# Building a nanobody interface on a DUF1493 family protein

The surface that this binder covers is mixed. Its middle is greasy, with exposed aromatic and aliphatic side chains on loops, and charged residues of both signs ring it, some on loops and some on short stretches of helix. A good partner therefore has to bury the grease and answer the charges.

The target is a bacterial DUF1493 family protein, possibly one domain of a longer chain. The binder is a nanobody, whose three CDR loops do most of the touching. Both the structures and the verdicts on binding below were computed by a model that scores predicted interfaces; nothing was measured.

Target sequence: MDIDATVHGLIEKHFWKMDNDTSLSDGDHVVLPEDMNSFLNDYSESLNVYIESFNFRRYFPNTGIWVLPNAILPEYLKTDHHKPEPLTVQMFIESAKAGRWLYD

Starting nanobody: DVQLQASGGGSVQAGGSLRLSCVASQNIFSTNPVGWYRQVPGSQRERVALIYKDDLYYAGSVEGRFTISRDNAKNSIYLQMNNLKPEDSAVYYCRANADLNYWGQGTQVTVSS

Structure prediction before any mutation:
Amino acid sequence: MDIDATVHGLIEKHFWKMDNDTSLSDGDHVVLPEDMNSFLNDYSESLNVYIESFNFRRYFPNTGIWVLPNAILPEYLKTDHHKPEPLTVQMFIESAKAGRWLYD
Amino acid sequence: DVQLQASGGGSVQAGGSLRLSCVASQNIFSTNPVGWYRQVPGSQRERVALIYKDDLYYAGSVEGRFTISRDNAKNSIYLQMNNLKPEDSAVYYCRANADLNYWGQGTQVTVSS
């Protein structure tokens, strides 16, 4: 099995063509979190990668889901600010070679 | 802030055609993954077609019938929908990448048998 080709095939299936250094969590190619969940399940199953150490919030931090107008929220509940860490295609390739997520 | 305006929906009989348009307030379609999504009430939005650079991606249910295209001079993308079926009835949305702030207004497509 060609791991690089398989990872890129999954990237195209769930997103679009990307280079190895393209980040899914920041920059111009940020992906939808629900699509990321679908990709992660497919990636783990297709490549037999142990992903229990994958910290989703590290790359896709909650920005706060404010369904109420700001006028009725206390100031300290208004949203914030954790910057996502970069999450690149290369990181998925290297973790698949190792059989487990490497970046915790 | 970028505004997206989807239009071109309407009612058509099965087998018919419609062409959807999406206009952006700024030139964002030349550099971003952009696409069409559709939603039936009570269901999640599904990706129908996407264009990024010169690559085209289609959902299997529409491949061969729908064509996405881009006109960068007009800040627009289009969806040509041919051989429409009742199951294509939905609200159609355009989107530039995953940023939720780029959701366009939906346009209703209704296909009657």
């Amino acid at each position: 099995m060609d791991i690089d080709a398989t990872v890129h095939g999954l990237i195209e299936k769930h997103f679009w063509k990307m280079d190895n250094d393209t980040s899914l969590s920041d920059g111009d190619h940020v992906v939808l979190p629900e699509d990321m969940n679908s990709f992660l399940n497919d990636y783990s199953e297709s490549l037999n990668v142990y992903i229990e150490s994958f910290n989703f919030r590290r790359y896709f931090p909650n920005t706060g889901i404010w369904v109420l107008p700001n006028a009725i929220l206390p100031e300290y509940l208004k949203t914030d600010h954790h910057k996502p860490e970069p999450l690149t295609v290369q990181m998925f390739i290297e973790s698949a070679k190792a059989g487990r997520w490497l970046y915790d | 802030d970028v505004q997206l305006q989807a239009s071109g929906g309407g009612s058509v009989q099965a087998g018919g055609s419609l062409r959807l348009s999406c206009v952006a307030s700024q030139n964002i379609f030349s550099t971003n993954p952009v696409g069409w999504y559709r939603q039936v009430p009570g269901s999640q939005r599904e990706r129908v077609a996407l264009i990024y650079k010169d690559d085209l991606y289609y959902a299997g249910s529409v491949e061969g019938r729908f064509t996405i295209s881009r006109d960068n001079a007009k800040n627009s993308i289009y969806l040509q929908m041919n051989n429409l079926k009742p199951e294509d009835s939905a609200v159609y949305y355009c989107r530039a990448n995953a940023d939720l702030n780029y959701w366009g207004q939906g346009t209703q497509v209704t296909v009657s048998s």

Residues are numbered sequentially along each chain, not by an antibody scheme. On the target, the greasy centre is F15, W16, V30, V31 and L32. Around it lie E12, K13, K17, D28, H29, E34 and D35. In the starting design, the binder's P33 (CDR1) and L50, Y52 and Y57 (CDR2) packed against W16, and Y52 also touched H29. D55 (CDR2) formed a salt bridge with K17, and A98 (CDR3) lay against V31 and L32. The side chains of Y57 and framework R47 hydrogen-bonded to the backbone of K17 and F15, respectively.

Each design below was built on the best one so far, the incumbent.

## L to I at position 56, N to F at position 97, D to R at position 99

L to I at position 56 (CDR2), with N to F at position 97 and D to R at position 99 (both CDR3), yielded a binder that, compared with the incumbent, was predicted to grip the target far more firmly. It became the new incumbent. N97 had only grazed the target's D28, whereas F97 packed on W16 and L32 and its backbone hydrogen-bonded to H29. D99 had no steady contact; R99 packed on D28 and paired with it backbone to backbone. Position 56 touched nothing before or after. Elsewhere, N32 gained packing and a hydrogen bond at H29, A98 gained a backbone pairing with V30, and Y52 let go of H29. A plausible reason is that an aromatic ring suits the greasy centre and a positive residue suits acidic D28, though the three replacements came together.

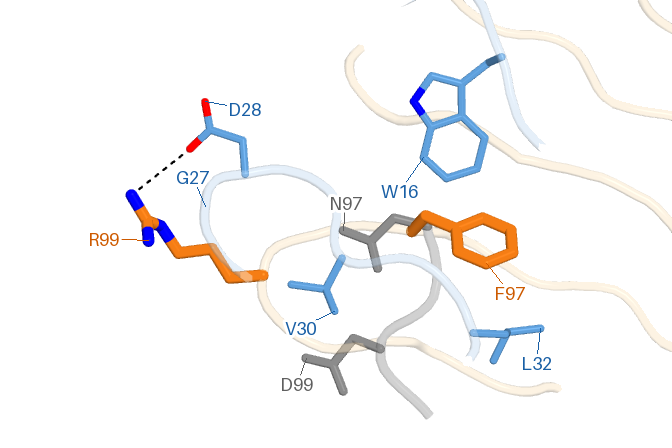
The replacements N to F at position 97 and D to R at position 99, with the old side chains in gray, the new ones in orange, and target residues W16, G27, D28, V30 and L32 in blue. Throughout, dashed lines are the polar contacts of just the one model drawn; only those that persist from model to model count as bonds in the text.

## R to Y at position 95

With R to Y at position 95, in CDR3, predicted binding came out stronger than for the incumbent, and the design was carried forward. Both side chains packed on the target's L32, so the contact kept its place and changed its character. Nearby, framework Y37 now packed on L32 and D35 and hydrogen-bonded to D35. There was a cost: A98 lost its backbone pairing with V30, and R99 lost its contacts with D28. The likely gain is that an uncharged aromatic residue sits more comfortably against a leucine than a charged arginine does.

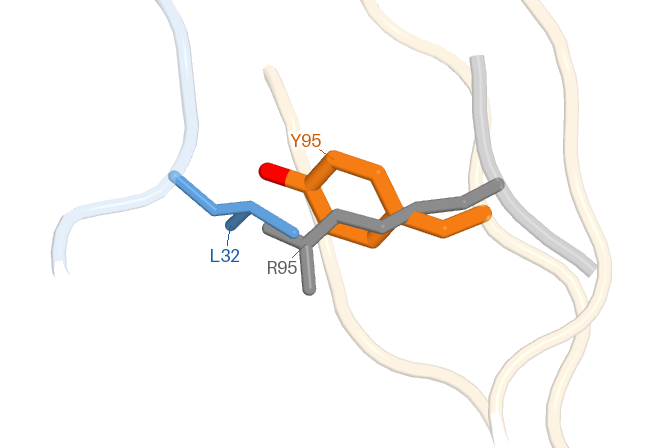
The replacement R to Y at position 95, shown with target residue L32.

## L to F at position 50

For the design with L to F at position 50, in CDR2, predicted binding to the target probably deteriorated, and by a large margin. The incumbent stayed. L50 had packed on W16, but F50 found no steady contact at all. Both residues are greasy, so polarity cannot be the problem. The bulkier ring may simply not have fitted the space that leucine filled.

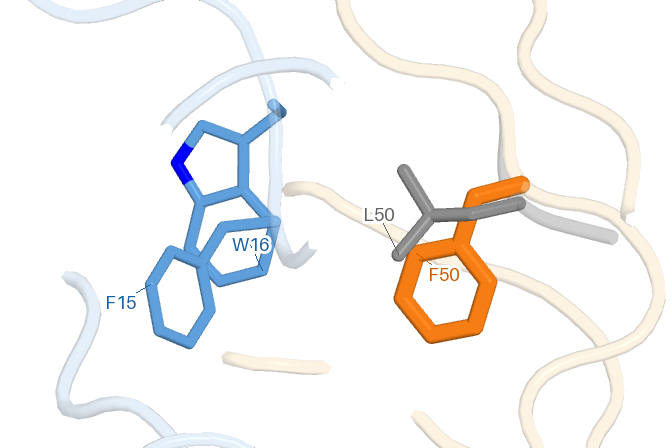
The replacement L to F at position 50, shown with target residues F15 and W16.

## D to K at position 55

D to K at position 55, in CDR2, was worth a look, because it was predicted to impair binding to the target severely. The incumbent was kept. D55 was only grazing K17 in that design, while K55 reached a different partner and formed a salt bridge with E12. One new salt bridge evidently did not make up for the change. The swap also put a positive charge where an acid had faced the positive K17, which may be why it failed.

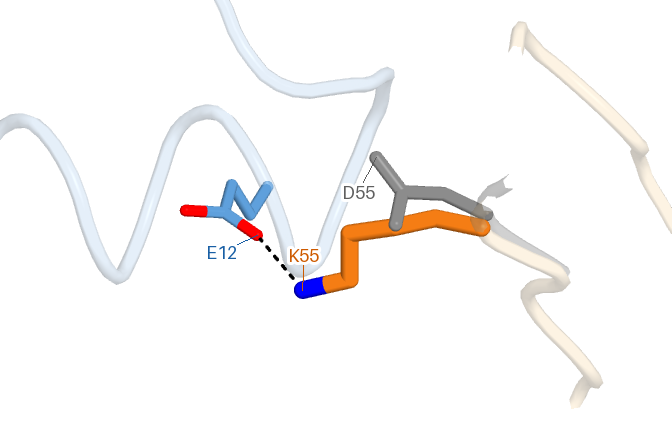
The replacement D to K at position 55, with the old binder laid onto the new pose and target residue E12 drawn.

## N to A at position 32, Y to G at position 95, F to L at position 97

With N to A at position 32 (CDR1), Y to G at position 95 and F to L at position 97 applied, predicted binding to the target was presumably reduced, and the incumbent stayed. N32 had packed on and hydrogen-bonded to H29; A32 only brushed it. Y95 had packed on L32, and G95 left that spot empty. L97 kept its backbone hydrogen bond to H29 and its packing on W16 and L32, but lost V31. Y52 regained packing on H29. Smaller side chains probably buried less of the target, but the loss cannot be assigned to any one position.

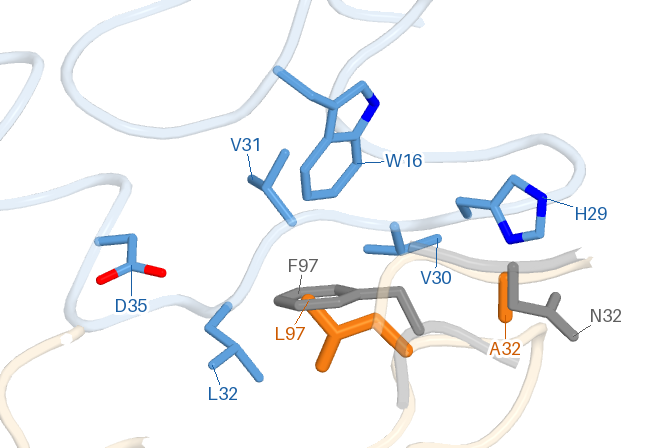
The replacements F to L at position 97 and N to A at position 32, shown with target residues W16, H29, V30, V31, L32 and D35.

## N to Y at position 32, Y to W at position 57, F to L at position 97

If N to Y at position 32, Y to W at position 57 (CDR2) and F to L at position 97 were introduced together, the predicted verdict for binding was a large impairment. The incumbent remained. It had N32 at H29, Y57 packed on E12 and W16 with a side-chain hydrogen bond to the backbone of K17, and F97 on W16, V31 and L32. The model could not place the new design with any confidence, so there are no new contacts to compare and the cause stays open.

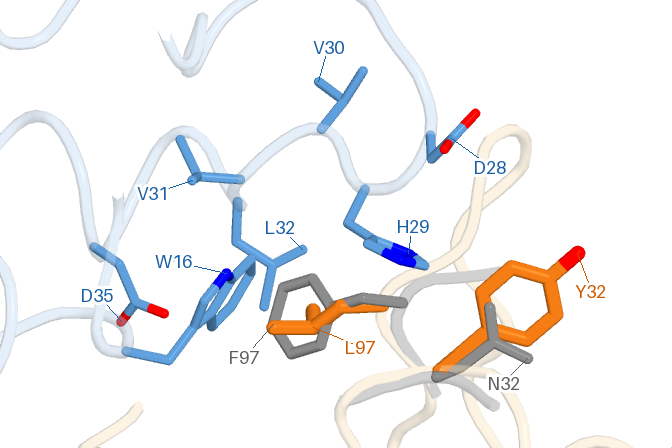
The replacements F to L at position 97 and N to Y at position 32, laid onto the earlier design's pose, with target residues W16, D28, H29, V30, V31, L32 and D35.

## Y to N at position 57, Y to I at position 95

Y to N at position 57 with Y to I at position 95 yielded a binder that, compared with the incumbent, was predicted to grip the target about as firmly. Without a gain, it was not carried forward. N57 gave up the packing on E12 and W16, but its side chain hydrogen-bonded to the backbone of E12, K13 and F15. I95 still packed on L32. L50 gained contact with F15 and R99 recovered its backbone pairing with D28, while R47 lost its hold on F15. The new polar contacts may have offset the lost packing.

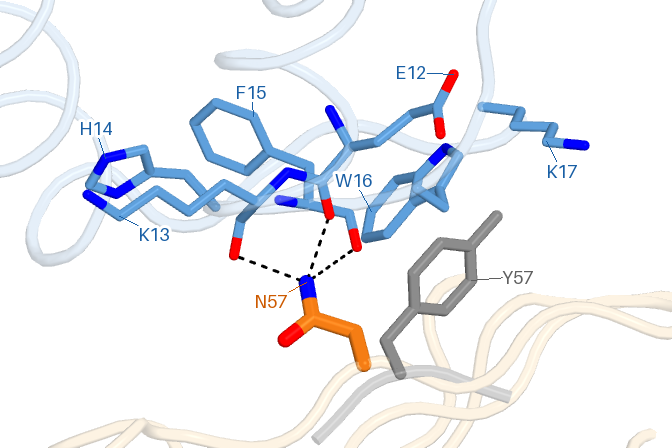
The replacement Y to N at position 57, shown with target residues E12, K13, H14, F15, W16 and K17.

## Y to T at position 57, F to I at position 97

With Y to T at position 57 and F to I at position 97, predicted binding came out far weaker than for the incumbent, which stayed in place. T57 merely brushed E12, losing both W16 and the hydrogen bond to K17's backbone. I97 packed on W16, H29 and L32 but gave up V31 and its own backbone hydrogen bond to H29. Y52 packed on H29 and D55 on K17, while N32, Y37 and Q44 lost packing on H29, D35 and E34, respectively. Two aromatic rings were replaced by smaller side chains, a likely but shared cause.

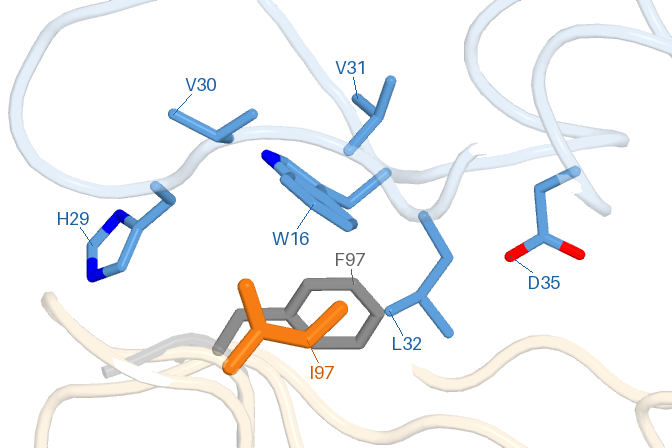
The replacement F to I at position 97, shown with target residues W16, H29, V30, V31, L32 and D35.

## F to K at position 97

For the design with F to K at position 97, predicted binding to the target probably deteriorated, again by a large margin. The incumbent was retained. K97 packed on W16 and V30, but the contacts with V31 and L32 and the backbone hydrogen bond to H29 were gone. N32 and P33 also came away from H29, although Y52 packed there instead. As the only replacement, this one isolates the position: a charged side chain is probably a poor substitute for an aromatic ring on so greasy a patch.

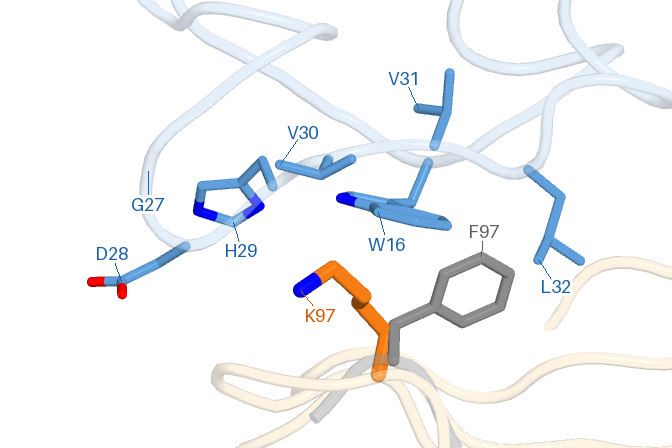
The replacement F to K at position 97, shown with target residues W16, G27, D28, H29, V30, V31 and L32.

## K to R at position 53, Y to L at position 95

K to R at position 53 (CDR2) with Y to L at position 95 was worth a look, because it was predicted to improve binding to the target. It became the new incumbent. Position 53 had no steady contact before or after, and L95 packed on L32 as Y95 had. The visible gains lay nearby in CDR3: A98 and R99 regained backbone pairings with V30 and D28, and the N101 side chain hydrogen-bonded to V30's backbone. Y57 lost its packing on E12. Leucine may suit L32 by being greasy without being bulky, but the two replacements were not separated.

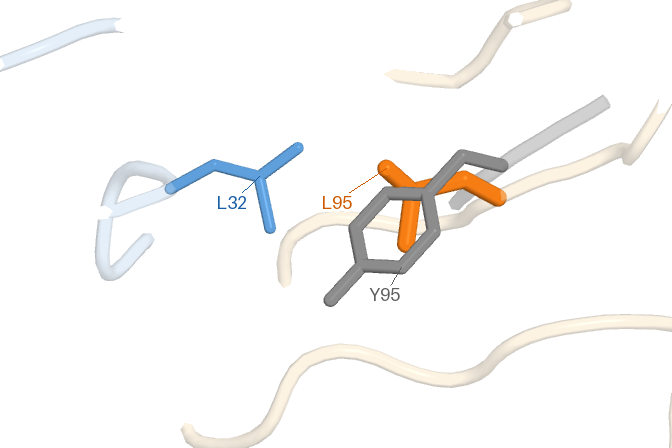
The replacement Y to L at position 95, shown with target residue L32.

## T to L at position 31, P to L at position 33, N to Q at position 101

With T to L at position 31 and P to L at position 33 (both CDR1) and N to Q at position 101 (CDR3) applied, predicted binding to the target was presumably reduced, and heavily. The incumbent stayed. There, T31 just grazed H29, P33 packed on W16 and H29, and N101 packed on L32 besides bonding to V30's backbone. No trustworthy arrangement emerged for the new design, so its contacts cannot say which replacement did the harm.

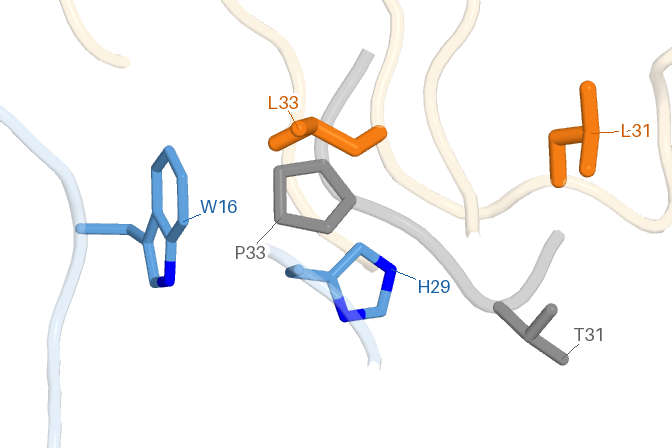
The replacements P to L at position 33 and T to L at position 31, shown with target residues W16 and H29.

## P to K at position 33, Y to W at position 57, L to N at position 95

If P to K at position 33, Y to W at position 57 and L to N at position 95 were introduced, the predicted verdict for binding was a large impairment, and the incumbent held. P33 had packed on W16 and H29, Y57 on W16, and L95 on L32. The model again gave no reliable placement. Putting a charged and a polar side chain at two greasy contacts is a plausible cause, though an unproven one.

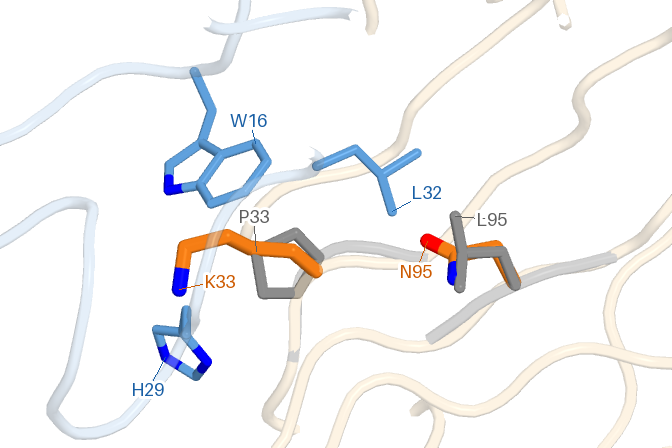
The replacements P to K at position 33 and L to N at position 95, laid onto the earlier design's pose, with target residues W16, H29 and L32.

## L to R at position 95, F to Q at position 97, N to D at position 101

L to R at position 95, F to Q at position 97 and N to D at position 101 yielded a binder that, compared with the incumbent, was predicted to grip the target far less firmly. It was set aside. New polar contacts did form: R95 made a salt bridge with D35, Q97 a hydrogen bond to D35, and R53 a salt bridge with D28. Y57 also packed on E12. Against that, position 97 lost W16 and V31, Y37 lost L32 and D35, and D101 lost the bond to V30's backbone and sat near the like-charged E34. The added polar contacts probably did not repay the lost greasy packing.

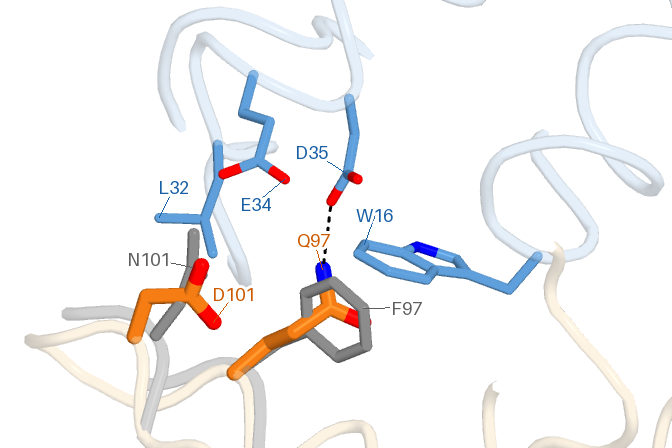
The replacements F to Q at position 97 and N to D at position 101, with the old binder laid onto the new pose and target residues W16, L32, E34 and D35 drawn.

## N to G at position 32, P to I at position 33, Y to M at position 57

With N to G at position 32, P to I at position 33 and Y to M at position 57, predicted binding came out far weaker than for the incumbent, which was kept. The replacements removed N32's hydrogen bond to H29 and the hydroxyl with which Y57 reached K17's backbone. Neither glycine nor methionine has a side chain suited to replace those bonds, which may have contributed. The predicted pose was too uncertain to show more.

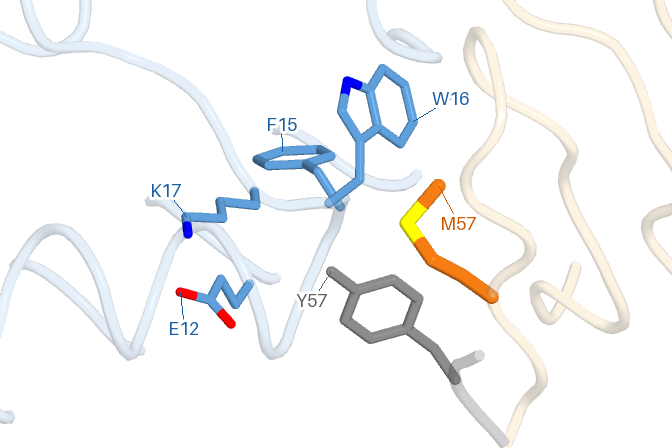
The replacement Y to M at position 57, shown with target residues E12, F15, W16 and K17.

## T to I at position 31, Y to V at position 52, Y to F at position 57

For the design with T to I at position 31, Y to V at position 52 (CDR2) and Y to F at position 57, predicted binding to the target probably deteriorated, by a large margin. The incumbent stayed. In it, Y52 packed on W16 and hydrogen-bonded to H29, and Y57 packed on W16 and bonded to K17's backbone. Valine and phenylalanine both lack the tyrosine hydroxyl, so losing those bonds is a reasonable suspect. With the binder's position left unresolved, it is no more than that.

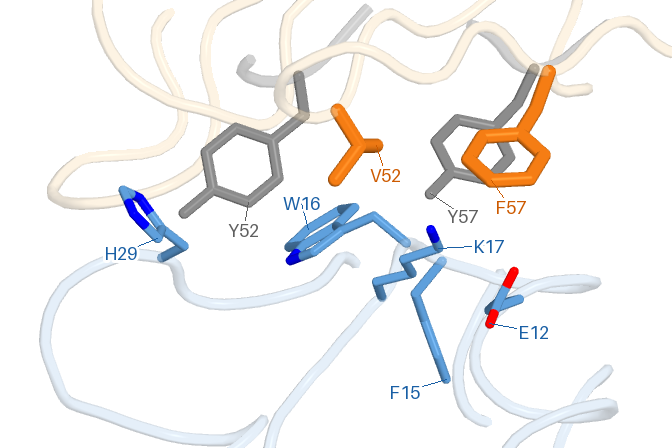
The replacements Y to V at position 52 and Y to F at position 57, laid onto the earlier design's pose, with target residues E12, F15, W16, K17 and H29.

## L to D at position 50, D to N at position 55, Y to I at position 57

L to D at position 50, D to N at position 55 and Y to I at position 57 was worth a look, because it was predicted to impair binding to the target severely. The incumbent was retained. L50 had packed on W16, D55 had held K17 through a salt bridge, and Y57 had touched both residues. An acid in a greasy contact and the loss of the charge facing K17 both look unfavorable, but the model settled on no clear pose and the shares cannot be divided.

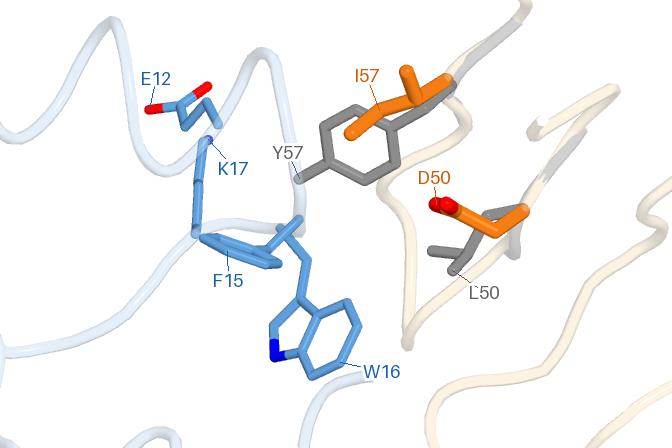
The replacements Y to I at position 57 and L to D at position 50, laid onto the earlier design's pose, with target residues E12, F15, W16 and K17.

## T to I at position 31, F to Y at position 97

With T to I at position 31 and F to Y at position 97 applied, predicted binding to the target was presumably reduced, and the incumbent stayed. Y97 kept every contact of F97: W16, V31, L32 and the backbone hydrogen bond to H29. I31 grazed H29 just as T31 had. The one listed loss was the salt bridge between D55 and K17, away from both replacements. The contacts explain little here; the extra hydroxyl in a greasy spot may be a small burden.

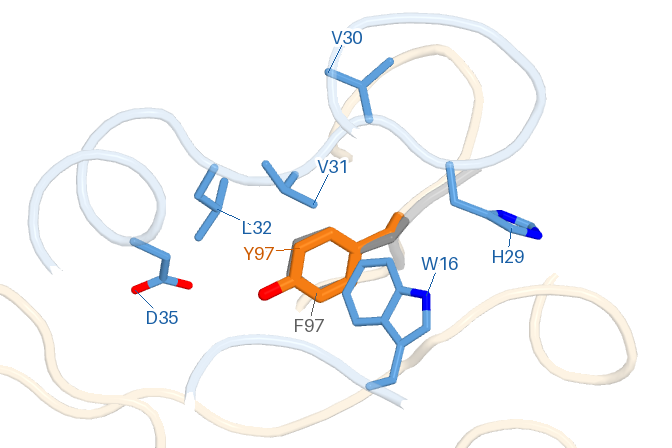
The replacement F to Y at position 97, shown with target residues W16, H29, V30, V31, L32 and D35.

## The best design

The best design overall was the one that brought in R53 and L95. It also carried I56, F97 and R99, and was predicted to bind far better than the starting nanobody.

Best nanobody: DVQLQASGGGSVQAGGSLRLSCVASQNIFSTNPVGWYRQVPGSQRERVALIYRDDIYYAGSVEGRFTISRDNAKNSIYLQMNNLKPEDSAVYYCLAFARLNYWGQGTQVTVSS

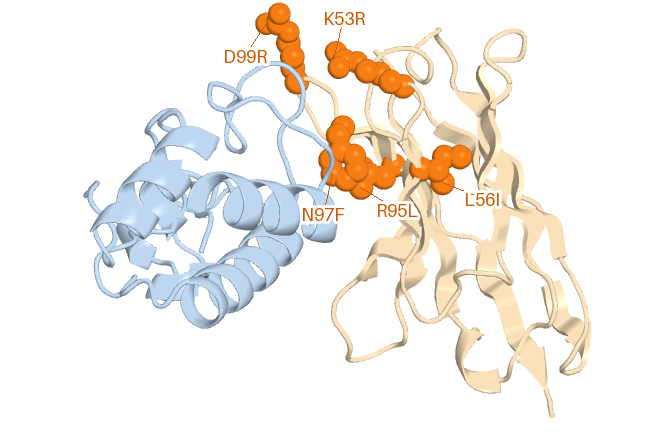
The whole final complex, with the target in pale blue, the binder in pale orange, and the side chains that differ from the start as orange spheres.

## What this target wants from a binder

The predictions favor a greasy core with polar contacts around it. Position 97 carries much of that core and favors phenylalanine, set against W16, V31 and L32. Lysine there failed on its own, and leucine, isoleucine, glutamine and tyrosine all sat in weaker designs, though with other replacements. Position 95, against L32, favors an uncharged, greasy side chain: leucine was in the best design, and tyrosine and isoleucine were also accepted. Glycine, asparagine and arginine there appeared only in weaker designs.

Position 50 favors leucine against W16; phenylalanine alone was heavily penalized. Position 55 favors an acid facing K17, and lysine alone was a poor exchange. P33 and Y52 also pack on W16, but they were changed only in company, so their importance is likely rather than shown. Y57 deserves the same caution: most designs that replaced it fell, yet asparagine held level alongside I95.

At the rim, N32 serves H29, N101 the backbone of V30, and R99 the acidic D28. Framework residues help too: Y37 meets D35, R45 pairs with E34, and R47 holds the backbone of K13 and F15. Positions 53 and 56 made no steady contact in the best design, so the contacts give little guidance there.

What to avoid, on these predictions, is charge in the greasy centre, extra bulk at position 50, and trading buried packing for a new salt bridge.